Fitting an antibody to an anti-anti-sigma factor

This site poses a problem of mixed chemistry. Leucines, valines and an isoleucine lie along its helices, with serines and aspartates close by, so a binder has to cover greasy surface without stranding polar groups. The target is an anti-anti-sigma factor from Actinomycetes, and the binder is an antibody Fv.

Target sequence: MASVSEPPSTPFEVHRDRVDPHTVHLVGELDLATRDLLAAALSEAARPGHDLVVDCSQLDFIDASGISVLVHAAGMLGEGRLRLTSLRPGPAELIDLLDLPATVPNLCRDGSTR

Starting binder: VH: EVKLDETGGGLVQPGRPMKLSCVASGFPFHLFAMNWVRQSPEKGLEWVAQIKSLIFDYETYYSDSVKGRFTISRDDSKSSVYLQMNNLRAEDMGIYYCTSQQPKGLYWGQGTLVTVSA VL: DVVMTQTPLSLPVSLGDQASISCRSSQSLVNSAGDNLLHWYLQKPGQSPKLLIYKASNRASGVPDRFSGSGSGTDFTLKISRVEAEDLGVYFCSQTLKVPVTFGGGTKLEIK

The two are predicted to dock like this:
Amino acid sequence: MASVSEPPSTPFEVHRDRVDPHTVHLVGELDLATRDLLAAALSEAARPGHDLVVDCSQLDFIDASGISVLVHAAGMLGEGRLRLTSLRPGPAELIDLLDLPATVPNLCRDGSTR
Amino acid sequence: EVKLDETGGGLVQPGRPMKLSCVASGFPFHLFAMNWVRQSPEKGLEWVAQIKSLIFDYETYYSDSVKGRFTISRDDSKSSVYLQMNNLRAEDMGIYYCTSQQPKGLYWGQGTLVTVSA
Amino acid sequence: DVVMTQTPLSLPVSLGDQASISCRSSQSLVNSAGDNLLHWYLQKPGQSPKLLIYKASNRASGVPDRFSGSGSGTDFTLKISRVEAEDLGVYFCSQTLKVPVTFGGGTKLEIK
């Protein structure tokens, strides 16, 4: 078939913060096809009793499979919190629709004081 | 608008099986846990089973009165949830509701009647 | 399991009266975000339950302001300031904090 390649979409990437080993940076689209990359990165960055910061400033899209990875990572932290920062409107709408603090008490996001 | 349409109820003899289906629309079905809840004059509203979304690994839960006899399942590609009921008993009789469990509580279908007649 | 106890079971009223329904839970319904996961439903004859009040005190869309919910932790109250004919039916409280989801026994609001 003529596979006129559309330009490659931004690949999903996870970057460990250069200074804080408990901060990761997400880039692109997080879905079933890319969730294993995030799962591996969070497993390496998570430490029981420590907060884990997930910078979402370059995260364009997330679905239920991506949320599942975040929930499992929060479960690895014990008393620590998984903090989502700088969510863009689309991913933020999903997080808010699910009201995740109702079911995942140690997962939170910027702009939430409740 | 949340819409949940149950089908599959009817008359069944004790000991026989029956399968209920529920088709959802008007909301992102795949994000939310689903329940079956039944209603009878004797027991009022009684939770029967729950299936979680993919976010929580599709985990399933059953009331003690139905464990081992009933199986809840879902198919996210069809926005559907099912209840396979085996070895039905008189005490299983009632109106069965499919519910979506959302942060604002439960959203209900119209119900389907299950009659178990000796 | 969280036991939900609802009183009264029957509440006869005249139109225009205030009505008050109590719901108590065997354990706190407050989640980690501070929300009370207690909800109120009205079931009219021949219909399925419909959401009235969510998270103890928030009216669902389209619900008149004569309905109000209050309470926290284990004690909750639904009030109807002026009962109208369309308010008649059975009221249920329910909690969604824990599995299994559990329900009060219902309160039938009916005309004297």

Every structure here is computed, and every shift in binding is a prediction that no measurement has confirmed. Binder residues are marked heavy or light and numbered sequentially along each chain, not by an antibody scheme. Each round alters the parent sequence, meaning the best design so far.

1. Q: Heavy P28 in CDR-H1 grazes target L97, while heavy I55 in CDR-H2 rests against target A64, I67 and L98 and makes a backbone hydrogen bond with S68. How do heavy P28R and I55F look for binding? A: Poor; predicted binding deteriorates sharply, and both are dropped. The variant has no reliable placement on the target. A phenyl ring may overfill the isoleucine's space, though the arginine could also be responsible.

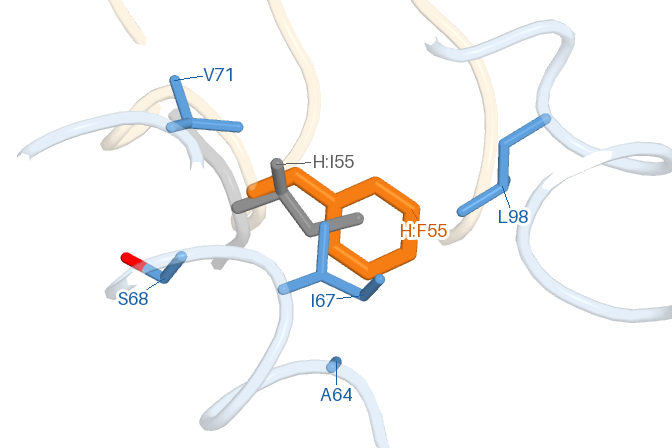
Heavy I55F near target A64, I67, S68, V71 and L98, with the old side chain gray, the new one orange and target residues blue. Throughout, dashed lines are the polar contacts of just the one model drawn; a bond that most other predictions lack is treated as absent in the text.

2. Q: Light N31 in CDR-L1 lies against target A102. Does light N31D send binding up, down or leave it flat? A: Far down in the prediction, with no dependable pose, so the parent stays. Aspartate keeps the shape but adds negative charge, probably unwelcome where light D35 already sits near target D99.

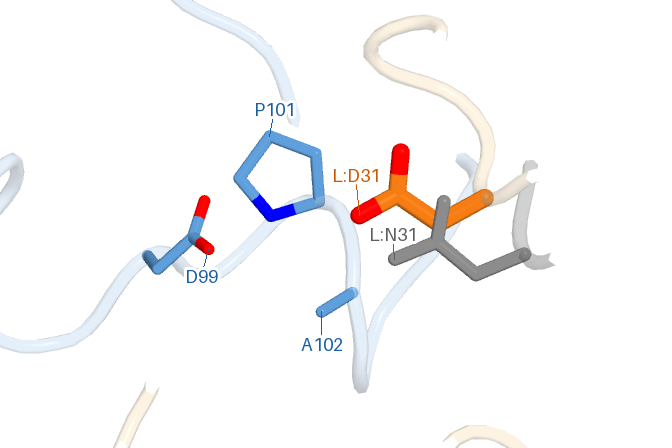
Light N31D with target D99, P101 and A102.

3. Q: Heavy H30 brushes target A64, heavy F32 covers target L97 and L98, and heavy D57 hydrogen-bonds to target H72. With heavy H30L, F32I and D57Q, how would the binder fare? A: Likely much worse than the parent, which is kept. No clear binding mode emerges. Isoleucine may cover the leucines less well than a ring, but the three effects cannot be separated.

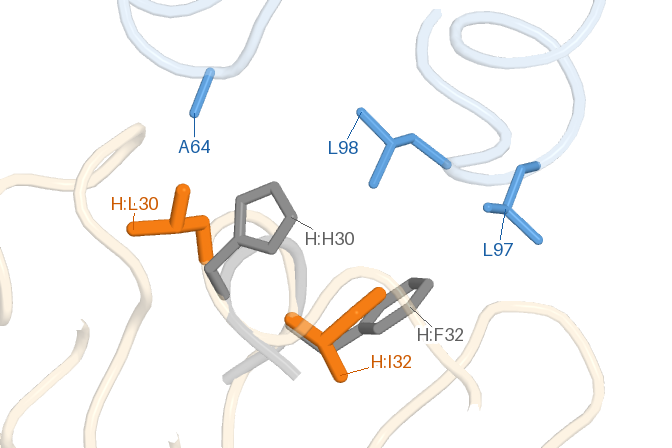
Heavy F32I and H30L with target A64, L97 and L98.

4. Q: Heavy L54 skims target S65 and S68, heavy I55 meets target A64, I67 and L98, and light N31 touches target A102. Could heavy L54F, heavy I55V and light N31D tighten the hold? A: No, a far looser hold is predicted, with an uncertain pose, and all are discarded. Light N31D is costly even alone, so this says little about the heavy changes.

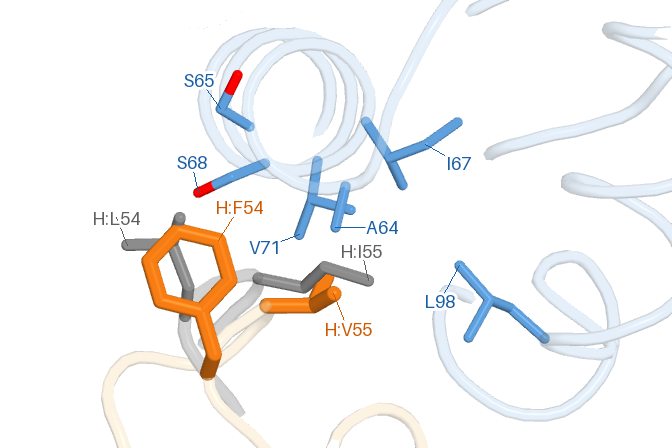
Heavy I55V and L54F with target A64, S65, I67, S68, V71 and L98.

5. Q: Heavy F56 leans on target V71, T103 and V104, beside heavy I55 in its nonpolar niche, while heavy P28 just reaches target L97. How do heavy P28M, I55V and F56N look? A: Poor; computed binding falls steeply and the parent stands. The model cannot settle on a pose. Shrinking two neighbouring hydrophobic side chains, and making one polar, plausibly removes too much packing.

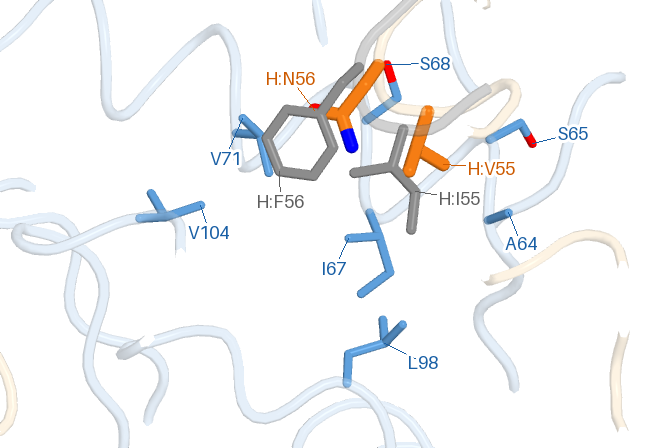
Heavy I55V and F56N laid onto the parent's pose, with target A64, I67, V71, L98 and V104.

6. Q: Heavy F56 touches target V71, T103 and V104, and heavy P103 in CDR-H3 sits against target L98 and D99. Is binding up, down or flat with heavy F56L and P103V? A: Well down, by prediction, and neither is kept. The docking is unresolved. Both replacements are nonpolar, so greasiness alone seems insufficient; the ring's reach or the loop's shape may matter.

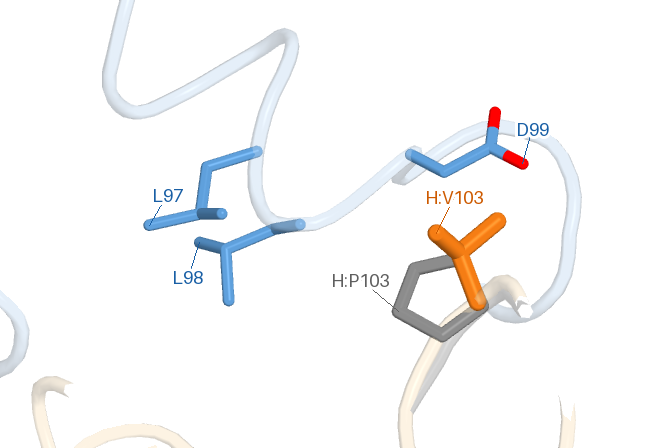
Heavy P103V laid onto the parent's pose, with target L97, L98 and D99.

7. Q: Heavy L31 in CDR-H1 nestles against target L94. How would a binder carrying heavy L31D fare? A: Likely far worse than the parent, so the leucine stays. No trustworthy complex results. A carboxylate facing a leucine would give up water without gaining a polar partner, which probably explains the loss.

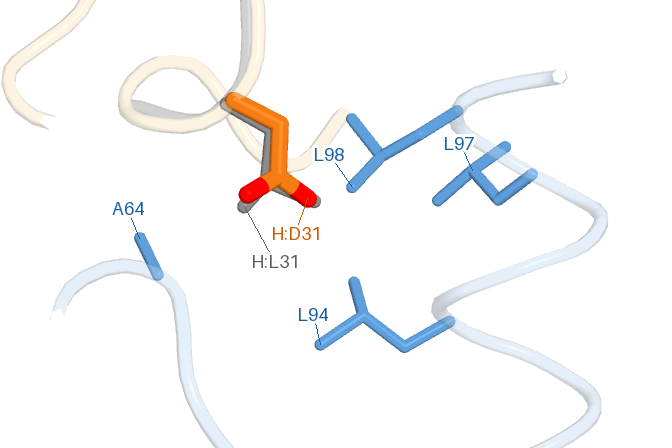
Heavy L31D laid onto the parent's pose, with target A64, L94, L97 and L98.

8. Q: Heavy I55 contacts target A64, I67 and L98, heavy D57 bonds to target H72, and light A33 grazes target R114. Could heavy I55V, heavy D57K and light A33F give a tighter hold? A: No, the expected hold is much looser, and the set is dropped. With the pose in doubt, lost packing, reversed charge and added bulk are all possible causes.

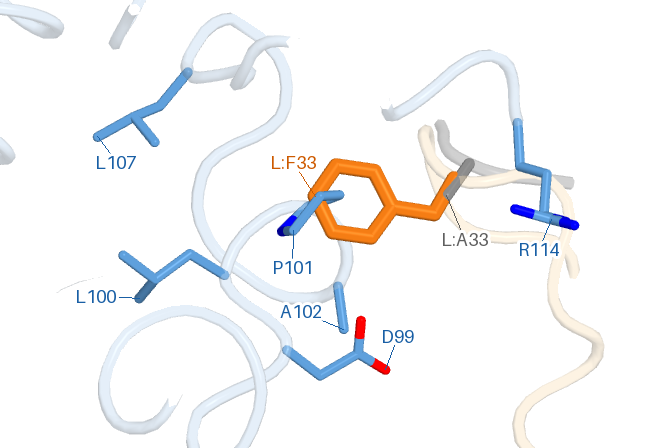
Light A33F laid onto the parent's pose, with target D99, P101, A102 and R114.

9. Q: Heavy L31 touches target L94, and light K55 in CDR-L2 forms a salt bridge with target D99. How do heavy L31A and light K55Y look? A: Poor; modelled binding drops a long way, leaving the parent in place. No convincing pose appears. Alanine has less reach and tyrosine lacks the positive charge, and either could hurt.

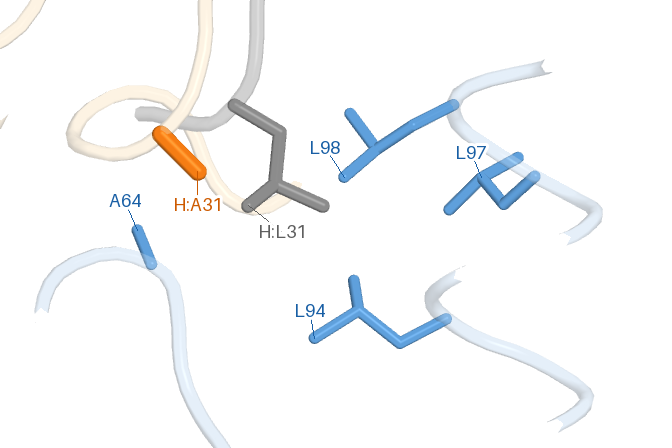
Heavy L31A laid onto the parent's pose, with target A64, L94, L97 and L98.

10. Q: Light A33 in CDR-L1 has only a glancing contact with target R114. Up, down or flat for light A33T? A: Up, in the prediction, and this becomes the parent sequence. Threonine settles against target P101 and A102, and heavy L54 gains a backbone hydrogen bond with target S68. A small branched side chain seems to fill spare room, perhaps seating the whole Fv better.

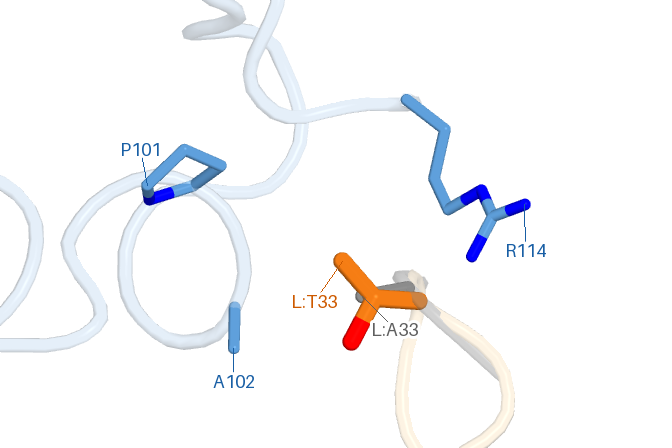
Light A33T with target P101, A102 and R114.

11. Q: Heavy L31 now touches target L94 and L98, and light K55 still pairs with target D99. How would heavy L31I with light K55N fare? A: Likely far worse than the parent, and both are set aside. The binder's position is uncertain. As in round 9, the lysine's charge goes, but so does the leucine's particular shape, and neither loss is isolated.

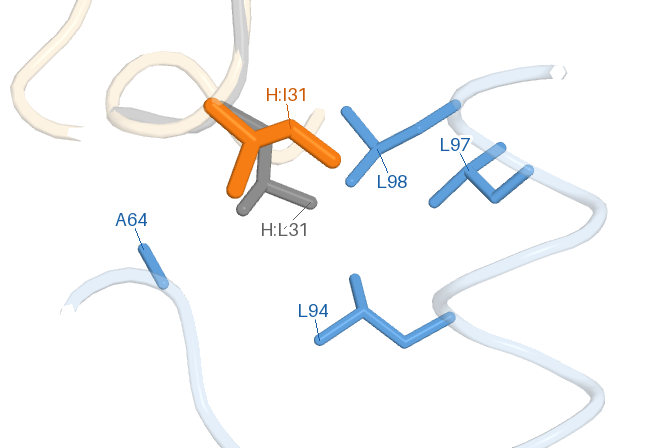
Heavy L31I with target A64, L94, L97 and L98.

12. Q: Heavy L54 rests on target S65 and makes a backbone hydrogen bond with target S68, while light L37 has no lasting target contact. Could heavy L54E and light L37T tighten the hold? A: Yes, a tighter hold is predicted, and both enter the parent sequence. Heavy E54 hydrogen-bonds to target S65, suggesting that this spot accepts polar groups. Light T37 also stays clear of the target, so contacts cannot explain any share it has in the gain.

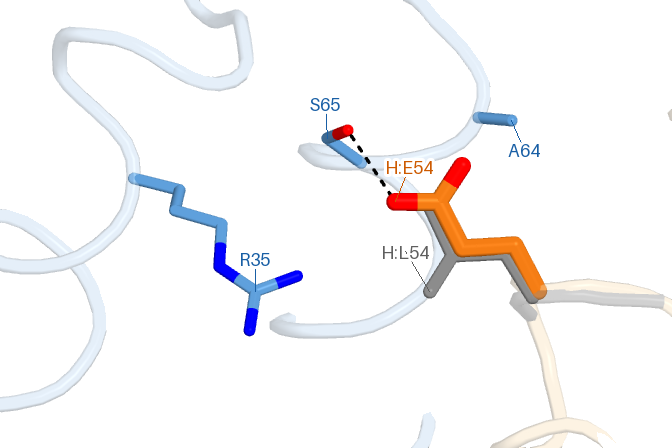
Heavy L54E with target R35, A64 and S65.

13. Q: Heavy F32 covers target L97, heavy I55 meets target A64, I67 and L98, and light T33 touches target P101 and A102. How do heavy F32L, heavy I55Y and light T33M look? A: Poor; predicted binding deteriorates greatly, and the parent is retained. No pose is credible. Tyrosine and methionine may crowd spaces suited to compact side chains, or heavy F32's ring may be missed.

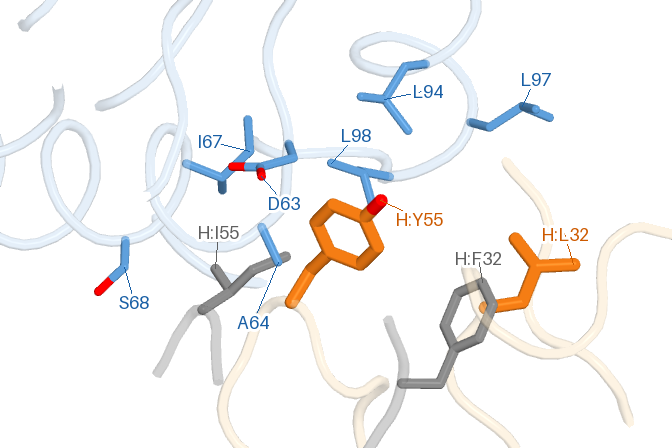
Heavy I55Y and F32L with target A64, I67, S68, L94, L97 and L98.

14. Q: Heavy P28 grazes target L97, heavy E54 bonds to target S65, and heavy P103 lies against target L98 and D99. Up, down or flat with heavy P28Q, E54L and P103R? A: Up, as computed, and all three are kept. Heavy R103 hydrogen-bonds to the backbone of target D96 and lies along D99. The restored heavy L54 touches target A64 and S65, while heavy Q28 still only brushes target L97. Positive charge should suit this acidic patch, though the credit cannot be assigned to one change.

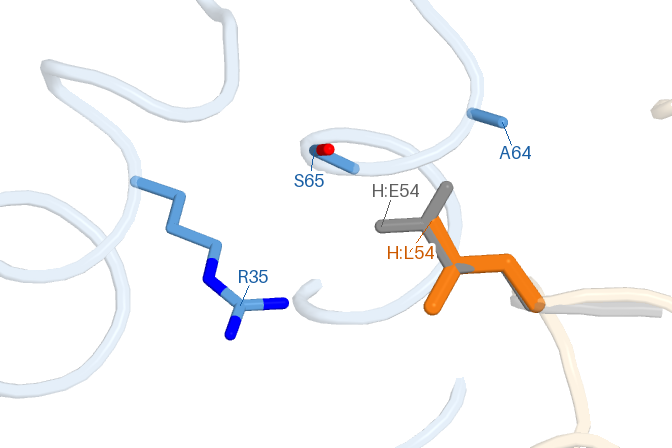
Heavy E54L with target R35, A64 and S65.

The best design overall comes from round 14. It carries heavy P28Q and P103R with light A33T and L37T, and is predicted to bind far better than the start, with a confidently modelled interface.

Final binder: VH: EVKLDETGGGLVQPGRPMKLSCVASGFQFHLFAMNWVRQSPEKGLEWVAQIKSLIFDYETYYSDSVKGRFTISRDDSKSSVYLQMNNLRAEDMGIYYCTSQQRKGLYWGQGTLVTVSA VL: DVVMTQTPLSLPVSLGDQASISCRSSQSLVNSTGDNTLHWYLQKPGQSPKLLIYKASNRASGVPDRFSGSGSGTDFTLKISRVEAEDLGVYFCSQTLKVPVTFGGGTKLEIK

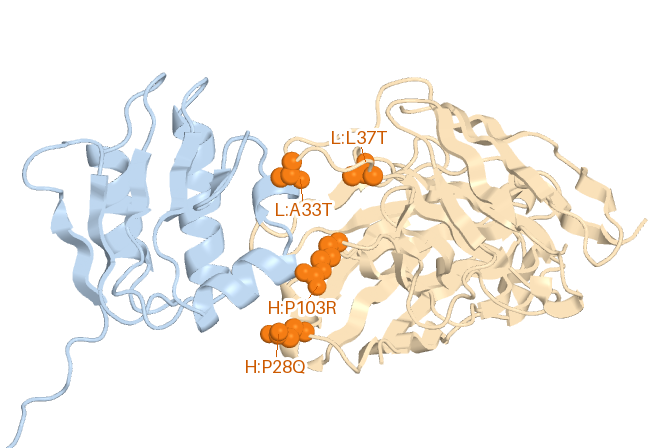
The final complex, with the target pale blue, the binder pale orange and side chains that differ from the start as orange spheres.

For this target, the predictions favor a hydrophobic centre: heavy L31 and F32 over target L94, L97 and L98, heavy I55 against target A64, I67 and L98, and heavy F56 on target V71 and V104. Every variant altering these fares much worse, although only heavy L31D is tested alone. Heavy position 54 is more flexible, taking leucine or glutamate.

Around target D96 and D99, the predictions favor positive side chains, namely light K55 and heavy R103. Along the neighbouring stretch they favor small ones: light T33 against target P101 and A102, and light S32 bonding to the backbone of target P101. They argue against aspartate at heavy or light position 31 and, less firmly, against extra bulk at heavy 55 or light 33.